Q: The target is the small subunit of 3-phenylpropionate/cinnamic acid dioxygenase from Mycobacteriaceae.

Target sequence: MTAVDTTELLRLARVESAYRREAEQLDANRLADWYNWLHDDFRYEVPIPVTYGATGEAGYSERGVLAAETKPTIALWVDRLSEELIGSAYAENPPVRTRRFVTNVRVEPCGDDVLRVASNILLSWNQRGEPPVFATAERRDVLVDGGDGLLLRERRVLLDSDVVHLGHLRVIF

Starting minibinder sequence: SKHSLNDYVNGLKELRSINSIELIVYAATKMRDEEKDVGLSKEEIEELIEFVEEIMEEYPDEYQEIREESIEILREIKELQ

Computed backbone of the complex, before any changes:
């Protein structure tokens, strides 16, 4: 980071505040509040990690994805997650707890009211009787200033390792 | 959901997403359990099964349990049509 002016500081603070709120909402299973943060044109993508050629360089497939969602399919995902919470309340399925650590936030303004934002996320997934599961990723987001606050319009989640179980993909990064 | 099952199927065909497969199966199961018409004919469900098999050929082995579970559920729904 070169010299930082007041506008850049405020922009970063706004974005970090939104991500703190998002993580709080998702970790507390306040999925409806989180859903309302999404722009109407929301797109969410988790590409498949691949390793290229002899150099072993990490990359991502362009032919298929682990997740590709819009705001309507996110609503269906939220509905499914909410039903799973009801099921765990009957004590037949151990409850799941998540914790999101969002850091290394980098903000690039892109014209009027649009921000391209990169962040790192460490997510823990915890279930009684099981060891914790951890996942790391870079997130590449597009945020839009709607006048009343920032809205999430795009998220691309760049996972650092292969996902072993789809249960891991039942987590919104 | 405010969207039809066909809307989700069209999204799957375009984006080829494993998560969309699971969401489609969830939606279809919920419609069946609520005794609603899923909005797809037997032929359309069979085409969806074939498409799921095509997409999942490209996925690593650890995702293939999802393919098997999804197809099994879709076959059950097809037979109820």
């Amino acid at each position: 980071m070169t010299a930082v002016d007041t506008t850049e500081l405020l922009r970063l603070a706004r974005v970090e505040s939104a991500y703190r709120r998002e993580a709080e909402q998702l970790d507390a299973n306040r999925l409806a509040d989180w859903y309302n943060w999404l722009h109407d044109d929301f797109r969410y993508e988790v590409p498949i990690p691949v390793t290229y050629g002899a150099t072993g360089e990490a990359g991502y497939s362009e032919r298929g994805v682990l997740a590709a969602e819009t705001k309507p399919t996110i609503a269906l995902w939220v509905d499914r997650l909410s039903e799973e919470l009801i099921g765990s309340a009957y004590a037949e399925n151990p409850p799941v707890r998540t914790r999101r650590f969002v850091t290394n936030v980098r903000v690039e303004p892109c014209g009027d009211d649009v921000l391209r934002v990169a962040s790192n996320i460490l997510l823990s997934w915890n279930q009684r009787g099981e060891p914790p599961v951890f996942a790391t990723a870079e997130r590449r987001d597009v945020l839009v200033d709607g006048g009343d606050g920032l809205l999430l319009r795009e998220r691309r989640v760049l996972l650092d390792s292969d996902v072993v179980h789809l249960g891991h993909l039942r987590v919104i990064f | 959901s405010k969207h039809s099952l066909n809307d989700y199927v069209n999204g799957l065909k375009e984006l080829r997403s494993i998560n969309s497969i699971e969401l489609i199966v969830y939606a279809a199961t919920k419609m069946r359990d609520e005794e609603k018409d899923v909005g797809l004919s037997k032929e359309e469900i069979e085409e969806l099964i074939e498409f799921v098999e095509e997409i999942m050929e490209e996925y690593p082995d650890e995702y293939q349990e999802i393919r098997e579970e999804s197809i099994e559920i879709l076959r059950e729904i097809k037979e109820l049509q």

A: All structures and effects on binding here are computational predictions, which only experiments could confirm.

Q: What does the binder mutation E58K do?

A: It is predicted to be deleterious. E58, in the binder's third helix, forms a salt bridge with the target's R63, whereas the lysine variant has no reliable binding pose. Replacing an attraction with two neighbouring positive charges is the likely cause. The starting design remains the parent sequence.

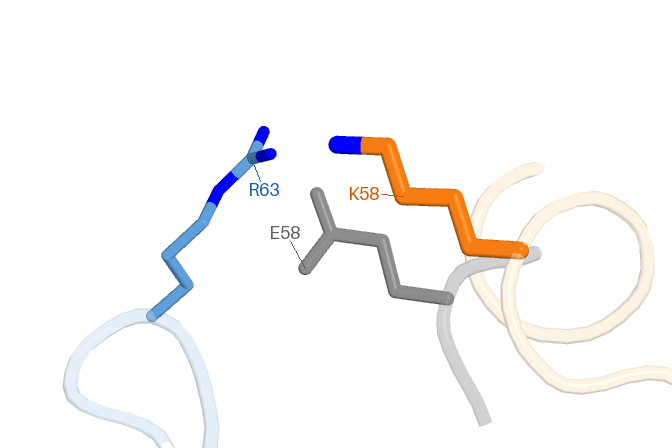
E58K near target R63, overlaid on the earlier pose, with the old side chain gray, the new one orange and target residues blue. The close-ups each come from a single predicted structure, whose polar contacts are dashed; the text goes by what most predictions agree on, which may be fewer bonds.

Q: What about Y26H, in the second helix?

A: This mutation is predicted to be neutral. The tyrosine lies against target L76 and R80 and hydrogen-bonds to D79 and E83. In a shifted pose, histidine bonds to R80 and E84 instead, while binder K30 loses its salt bridge to target D79. Gains and losses seem to cancel, and the parent sequence stays.

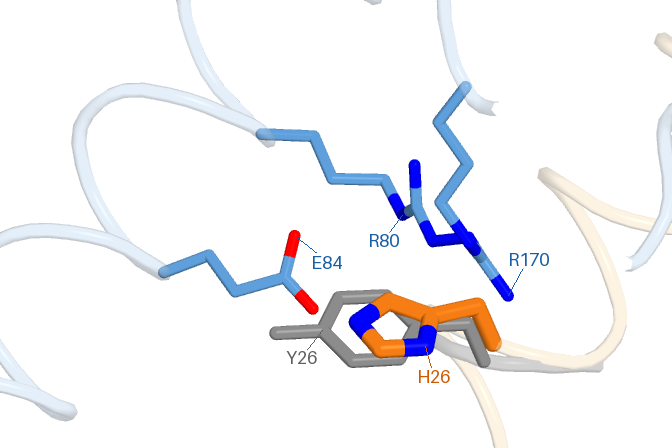
Y26H with target R80, E84 and R170, the old binder overlaid on the new pose.

Q: How does L15T, in the first helix, fare?

A: It is predicted to be strongly beneficial and is carried forward. Both leucine and threonine touch target A68, but binder S17 and S20 now hydrogen-bond to target E69, while Y26 loses its contacts with target L76 and E83. The smaller side chain may let the neighbouring loop settle closer to the target's strand.

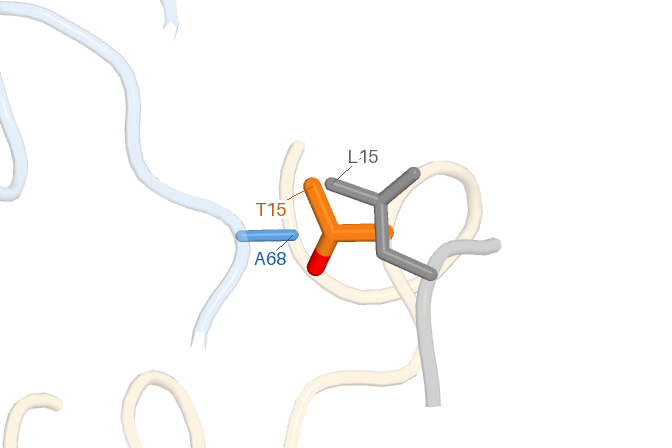
L15T beside target A68.

Q: And S17F, in that loop?

A: The prediction is that it is very harmful, so it is dropped. The serine sits against target A67 and A68, hydrogen-bonding to the A68 backbone and to E69. With phenylalanine, no dependable pose emerges, probably because the ring is too large for this spot.

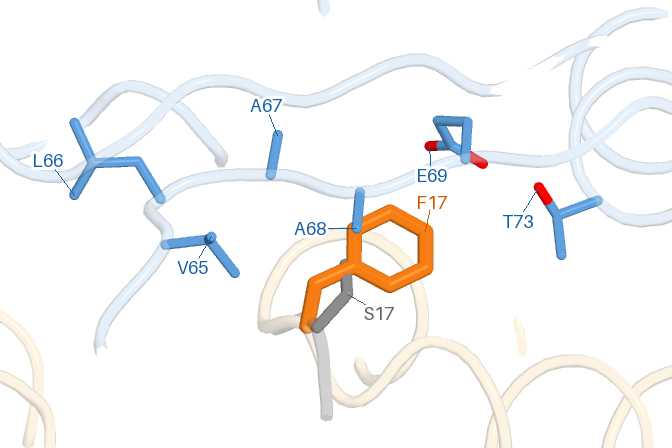
S17F with target V65 through E69 and T73.

Q: What happens with S17N?

A: This is predicted to be strongly deleterious, and serine stays. Asparagine keeps the bond to the target's A68 backbone and touches V65 and A67, but the bond to E69 goes and the pose shifts. Together with the phenylalanine result, this suggests little room here even for a polar side chain.

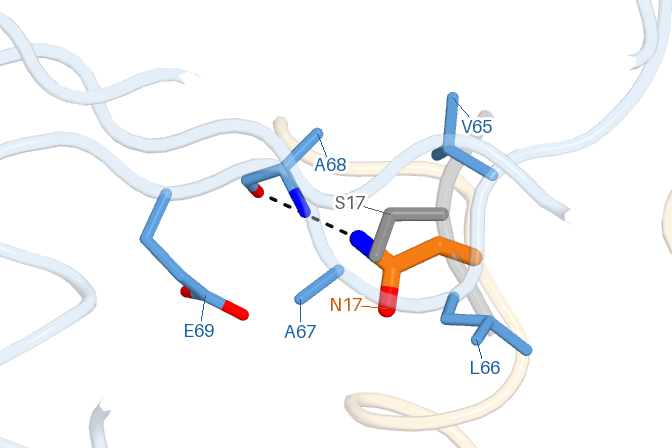
S17N with target V65 through E69.

Q: What comes of combining Y26W and Y59F?

A: The pair is predicted to be helpful and joins the parent sequence. W26 rests against target R80 and E83, giving up the tyrosine's hydrogen bond to D79. F59, in the loop after the third helix, still contacts target I48, G64 and V65 but cannot bond to the V65 backbone. As the pose shifts, binder H3 moves from target P72 to L76 and D79, T15 reaches T73, and S17 loses its bond to A68. Neither tyrosine hydroxyl appears essential, though the gain cannot be assigned to one mutation.

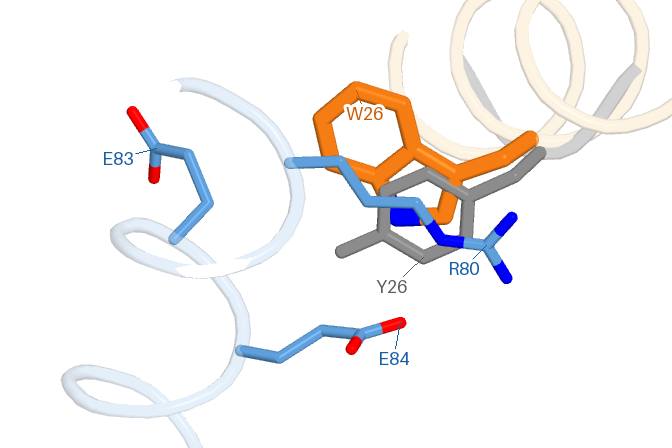
Y26W with target R80, E83 and E84, the old binder overlaid on the new pose.

Q: How about E14K with E58S?

A: Together they are predicted to be harmful and are not kept. E14, in the first helix, hydrogen-bonds to target T70, while lysine finds no lasting partner. S58 retains a backbone-mediated hydrogen bond with target R63 in place of the salt bridge. Either loss could be responsible.

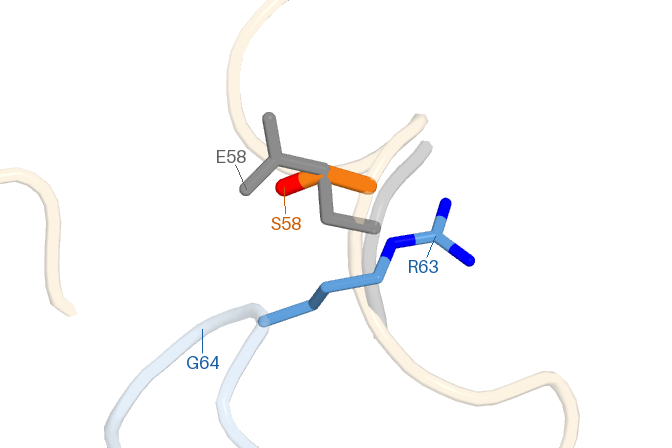
E58S with target R63 and G64.

Q: What is the effect of R16F plus Y63F?

A: A deleterious effect is predicted, leaving the parent sequence unchanged. Loop residue R16 only grazes target V65, whereas F16 forms a backbone hydrogen bond with it. In the fourth helix, F63 keeps the tyrosine's contact with target L66 but trades I48 for V164. Binder T15 and F59 also lose touch with target T73 and V65, respectively. This variant alone cannot separate the mutations.

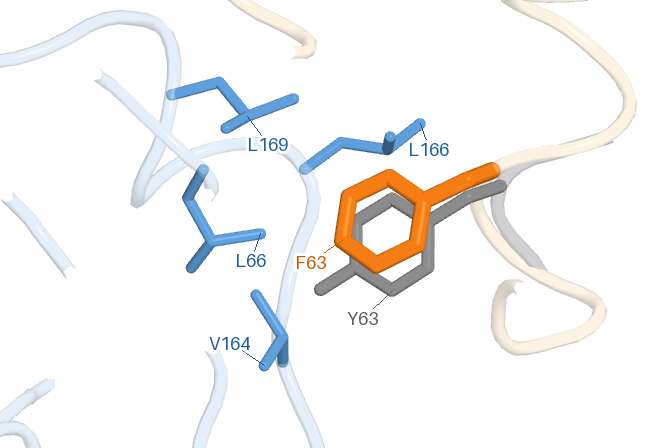
Y63F with target L66, V164, L166 and L169, the old binder overlaid on the new pose.

Q: What does S17F do in the current parent sequence?

A: It is again predicted to be very harmful and is discarded. Serine now simply nestles against target V65 and A67, yet phenylalanine still leaves the binder without a credible pose. That points to size more than to lost hydrogen bonds.

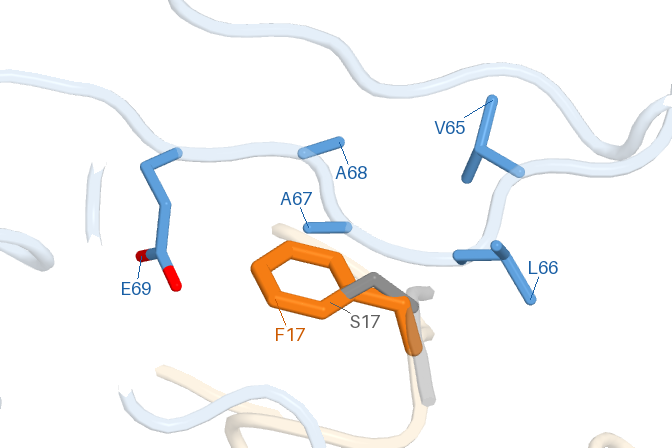
S17F against target V65 through E69.

Q: And F59R?

A: Arginine is predicted to be deleterious, so phenylalanine stays. The ring covers target I48, G64 and V65, while arginine touches only I48. Binder I18 also loses a backbone hydrogen bond to target L66. A flexible, charged side chain is probably a poor match for this nonpolar patch.

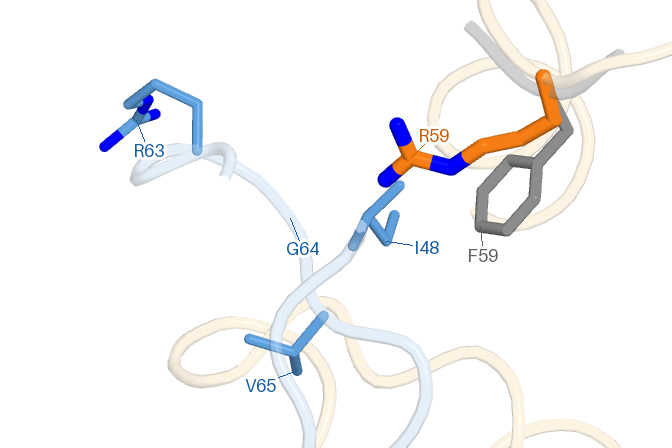
F59R with target I48, R63, G64 and V65, the old binder overlaid on the new pose.

Q: What about H3F, near the binder's N-terminus?

A: This mutation is predicted to be beneficial and enters the parent sequence. Histidine contacts L76 and D79 on the target's helix, and phenylalanine keeps both while adding A75. The more hydrophobic ring plausibly covers the alanine and leucine better.

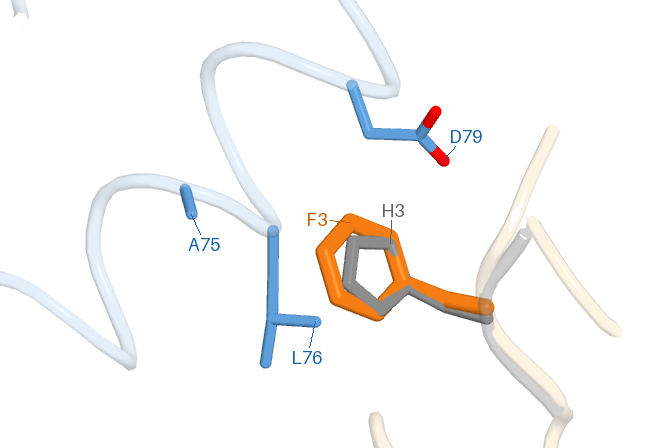
H3F with target A75, L76 and D79.

Q: How do E14H and E22P fare together?

A: They are predicted to be strongly harmful and are set aside. H14 loses the glutamate's contacts with target T70 and T73. E22 only brushes target R80, L166 and L169, and proline brushes just R80. The pose shifts, and binder S1 lets go of target D79 and E83. Proline may distort the second helix, but its effect cannot be separated from that of E14H.

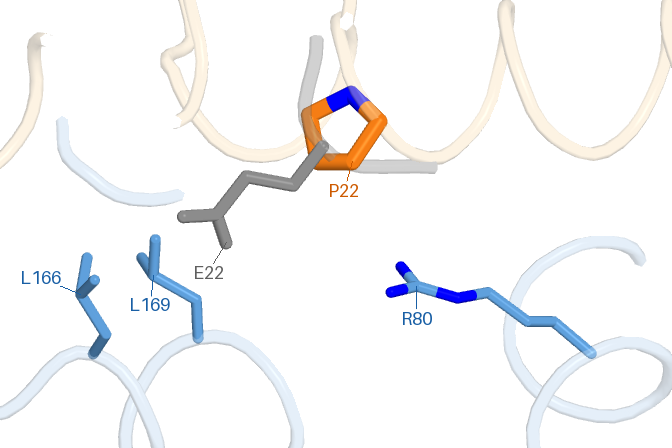
E22P with target R80, L166 and L169.

Q: What does I18L do at the start of the second helix?

A: It is predicted to be helpful, and the variant becomes the parent sequence. Both residues pair their backbone with target V65 and lean on L66, but leucine also reaches L169. Branching further from the backbone seems to fit this hydrophobic surface better.

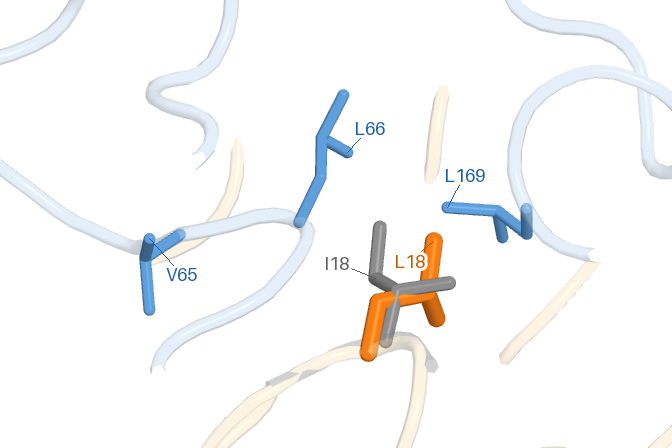
I18L with target V65, L66 and L169.

Q: And L18M combined with Y63Q?

A: The combination is predicted to be strongly deleterious and is not adopted. M18 retains target V65 and L66 but loses L169. Y63 lies against target I48, L66 and V164, whereas glutamine only skims I48 and V164. Both changes reduce hydrophobic contact, so either or both may account for the decline.

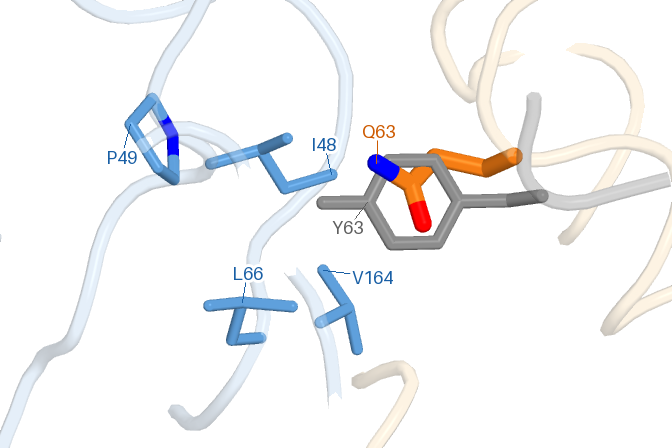
Y63Q with target I48, P49, L66 and V164.

Q: What happens with N19M, in the second helix?

A: It is predicted to be harmless, but with no clear gain the parent sequence stays. Methionine preserves the backbone bond to target L66 and the contacts with A67 and W77. The asparagine's hydrogen bond to E69 goes, while binder S17 gains one there, which may compensate.

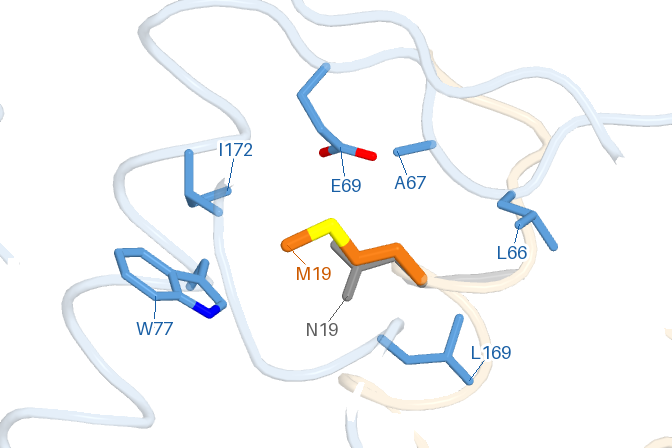
N19M with target L66, A67, E69, W77, L169 and I172.

Q: How about F3G?

A: A large harmful effect is predicted, so F3 is retained. Glycine loses the ring's hold on target A75, L76 and D79. Binder S1 also loses target E83, and Y8 loses its bond to D79, suggesting that the ring anchors the whole N-terminal segment.

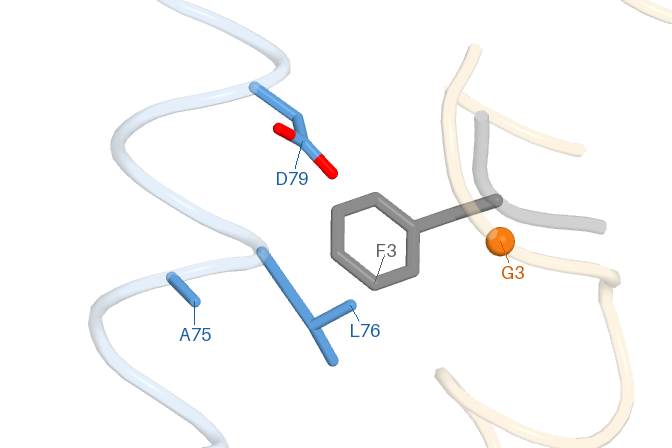
F3G with target A75, L76 and D79.

Q: What does P60K do, in the loop after the third helix?

A: It is predicted to be very deleterious and is left out. Proline touches target I48, whereas lysine makes no stable contact. The pose shifts, and binder S1 loses target D79 and E83. Proline's rigidity may hold the loop in a shape that positions F59 and Y63.

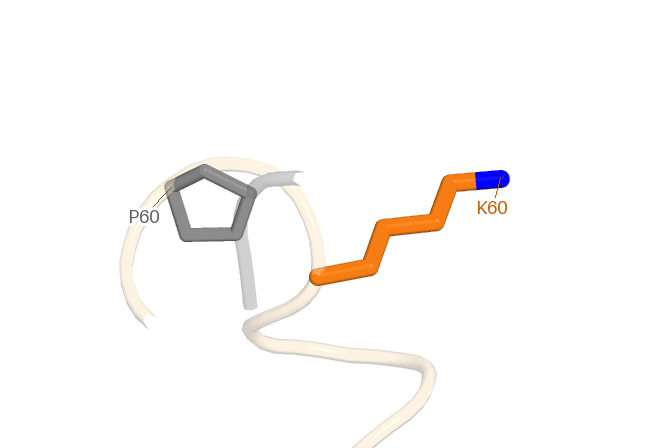
P60K, the old binder overlaid on the new pose, with no target residue close enough to be drawn.

Q: And Y63F on its own?

A: The predicted effect is neutral, and the parent sequence keeps its tyrosine. Both rings contact target I48, L66 and V164, so the hydroxyl seems dispensable. This makes R16F the likelier cause of the earlier pair's decline, although the parent sequence differed then.

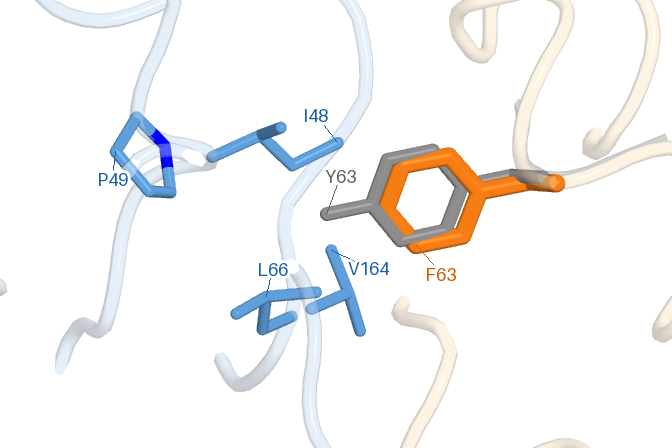
Y63F with target I48, P49, L66 and V164.

Q: Which design is best overall?

A: The one carrying H3F, L15T, I18L, Y26W and Y59F. It is predicted to be far better than the starting design, with a confidently modelled interface.

Final sequence: SKFSLNDYVNGLKETRSLNSIELIVWAATKMRDEEKDVGLSKEEIEELIEFVEEIMEEFPDEYQEIREESIEILREIKELQ

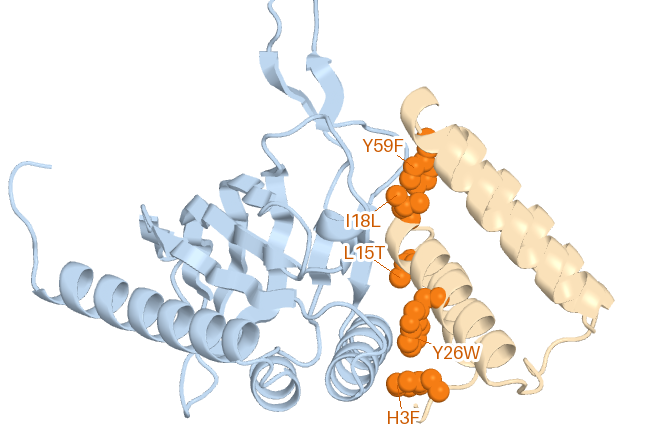
The final complex, with the target pale blue, the binder pale orange and side chains that differ from the start as orange spheres.

Q: What does this target want from a binder?

A: The predictions favor a close fit along the target's V65 to E69 stretch, with binder residues 18 and 19 pairing their backbones with it. Threonine is favored at binder position 15, a small serine at 17, and leucine at 18 to reach target L66 and L169. Position 19 accepts asparagine or methionine.

Hydrophobic cover is favored on either side. Binder F3 lies over target A75 and L76, while F59, P60 and an aromatic ring at 63 cover the patch around target I48, V65, L66 and V164. Position 26 accepts several rings against target R80, with tryptophan in the best design. Glutamate is favored at 58, opposite target R63, and possibly at 14, beside target T70.

The predictions argue against larger side chains at binder position 17, positive charges at 58, 59 or 60, and removing the ring at 3. Phenylalanine at 16, proline at 22, methionine at 18 and glutamine at 63 are also suspect, though each appears only alongside another mutation.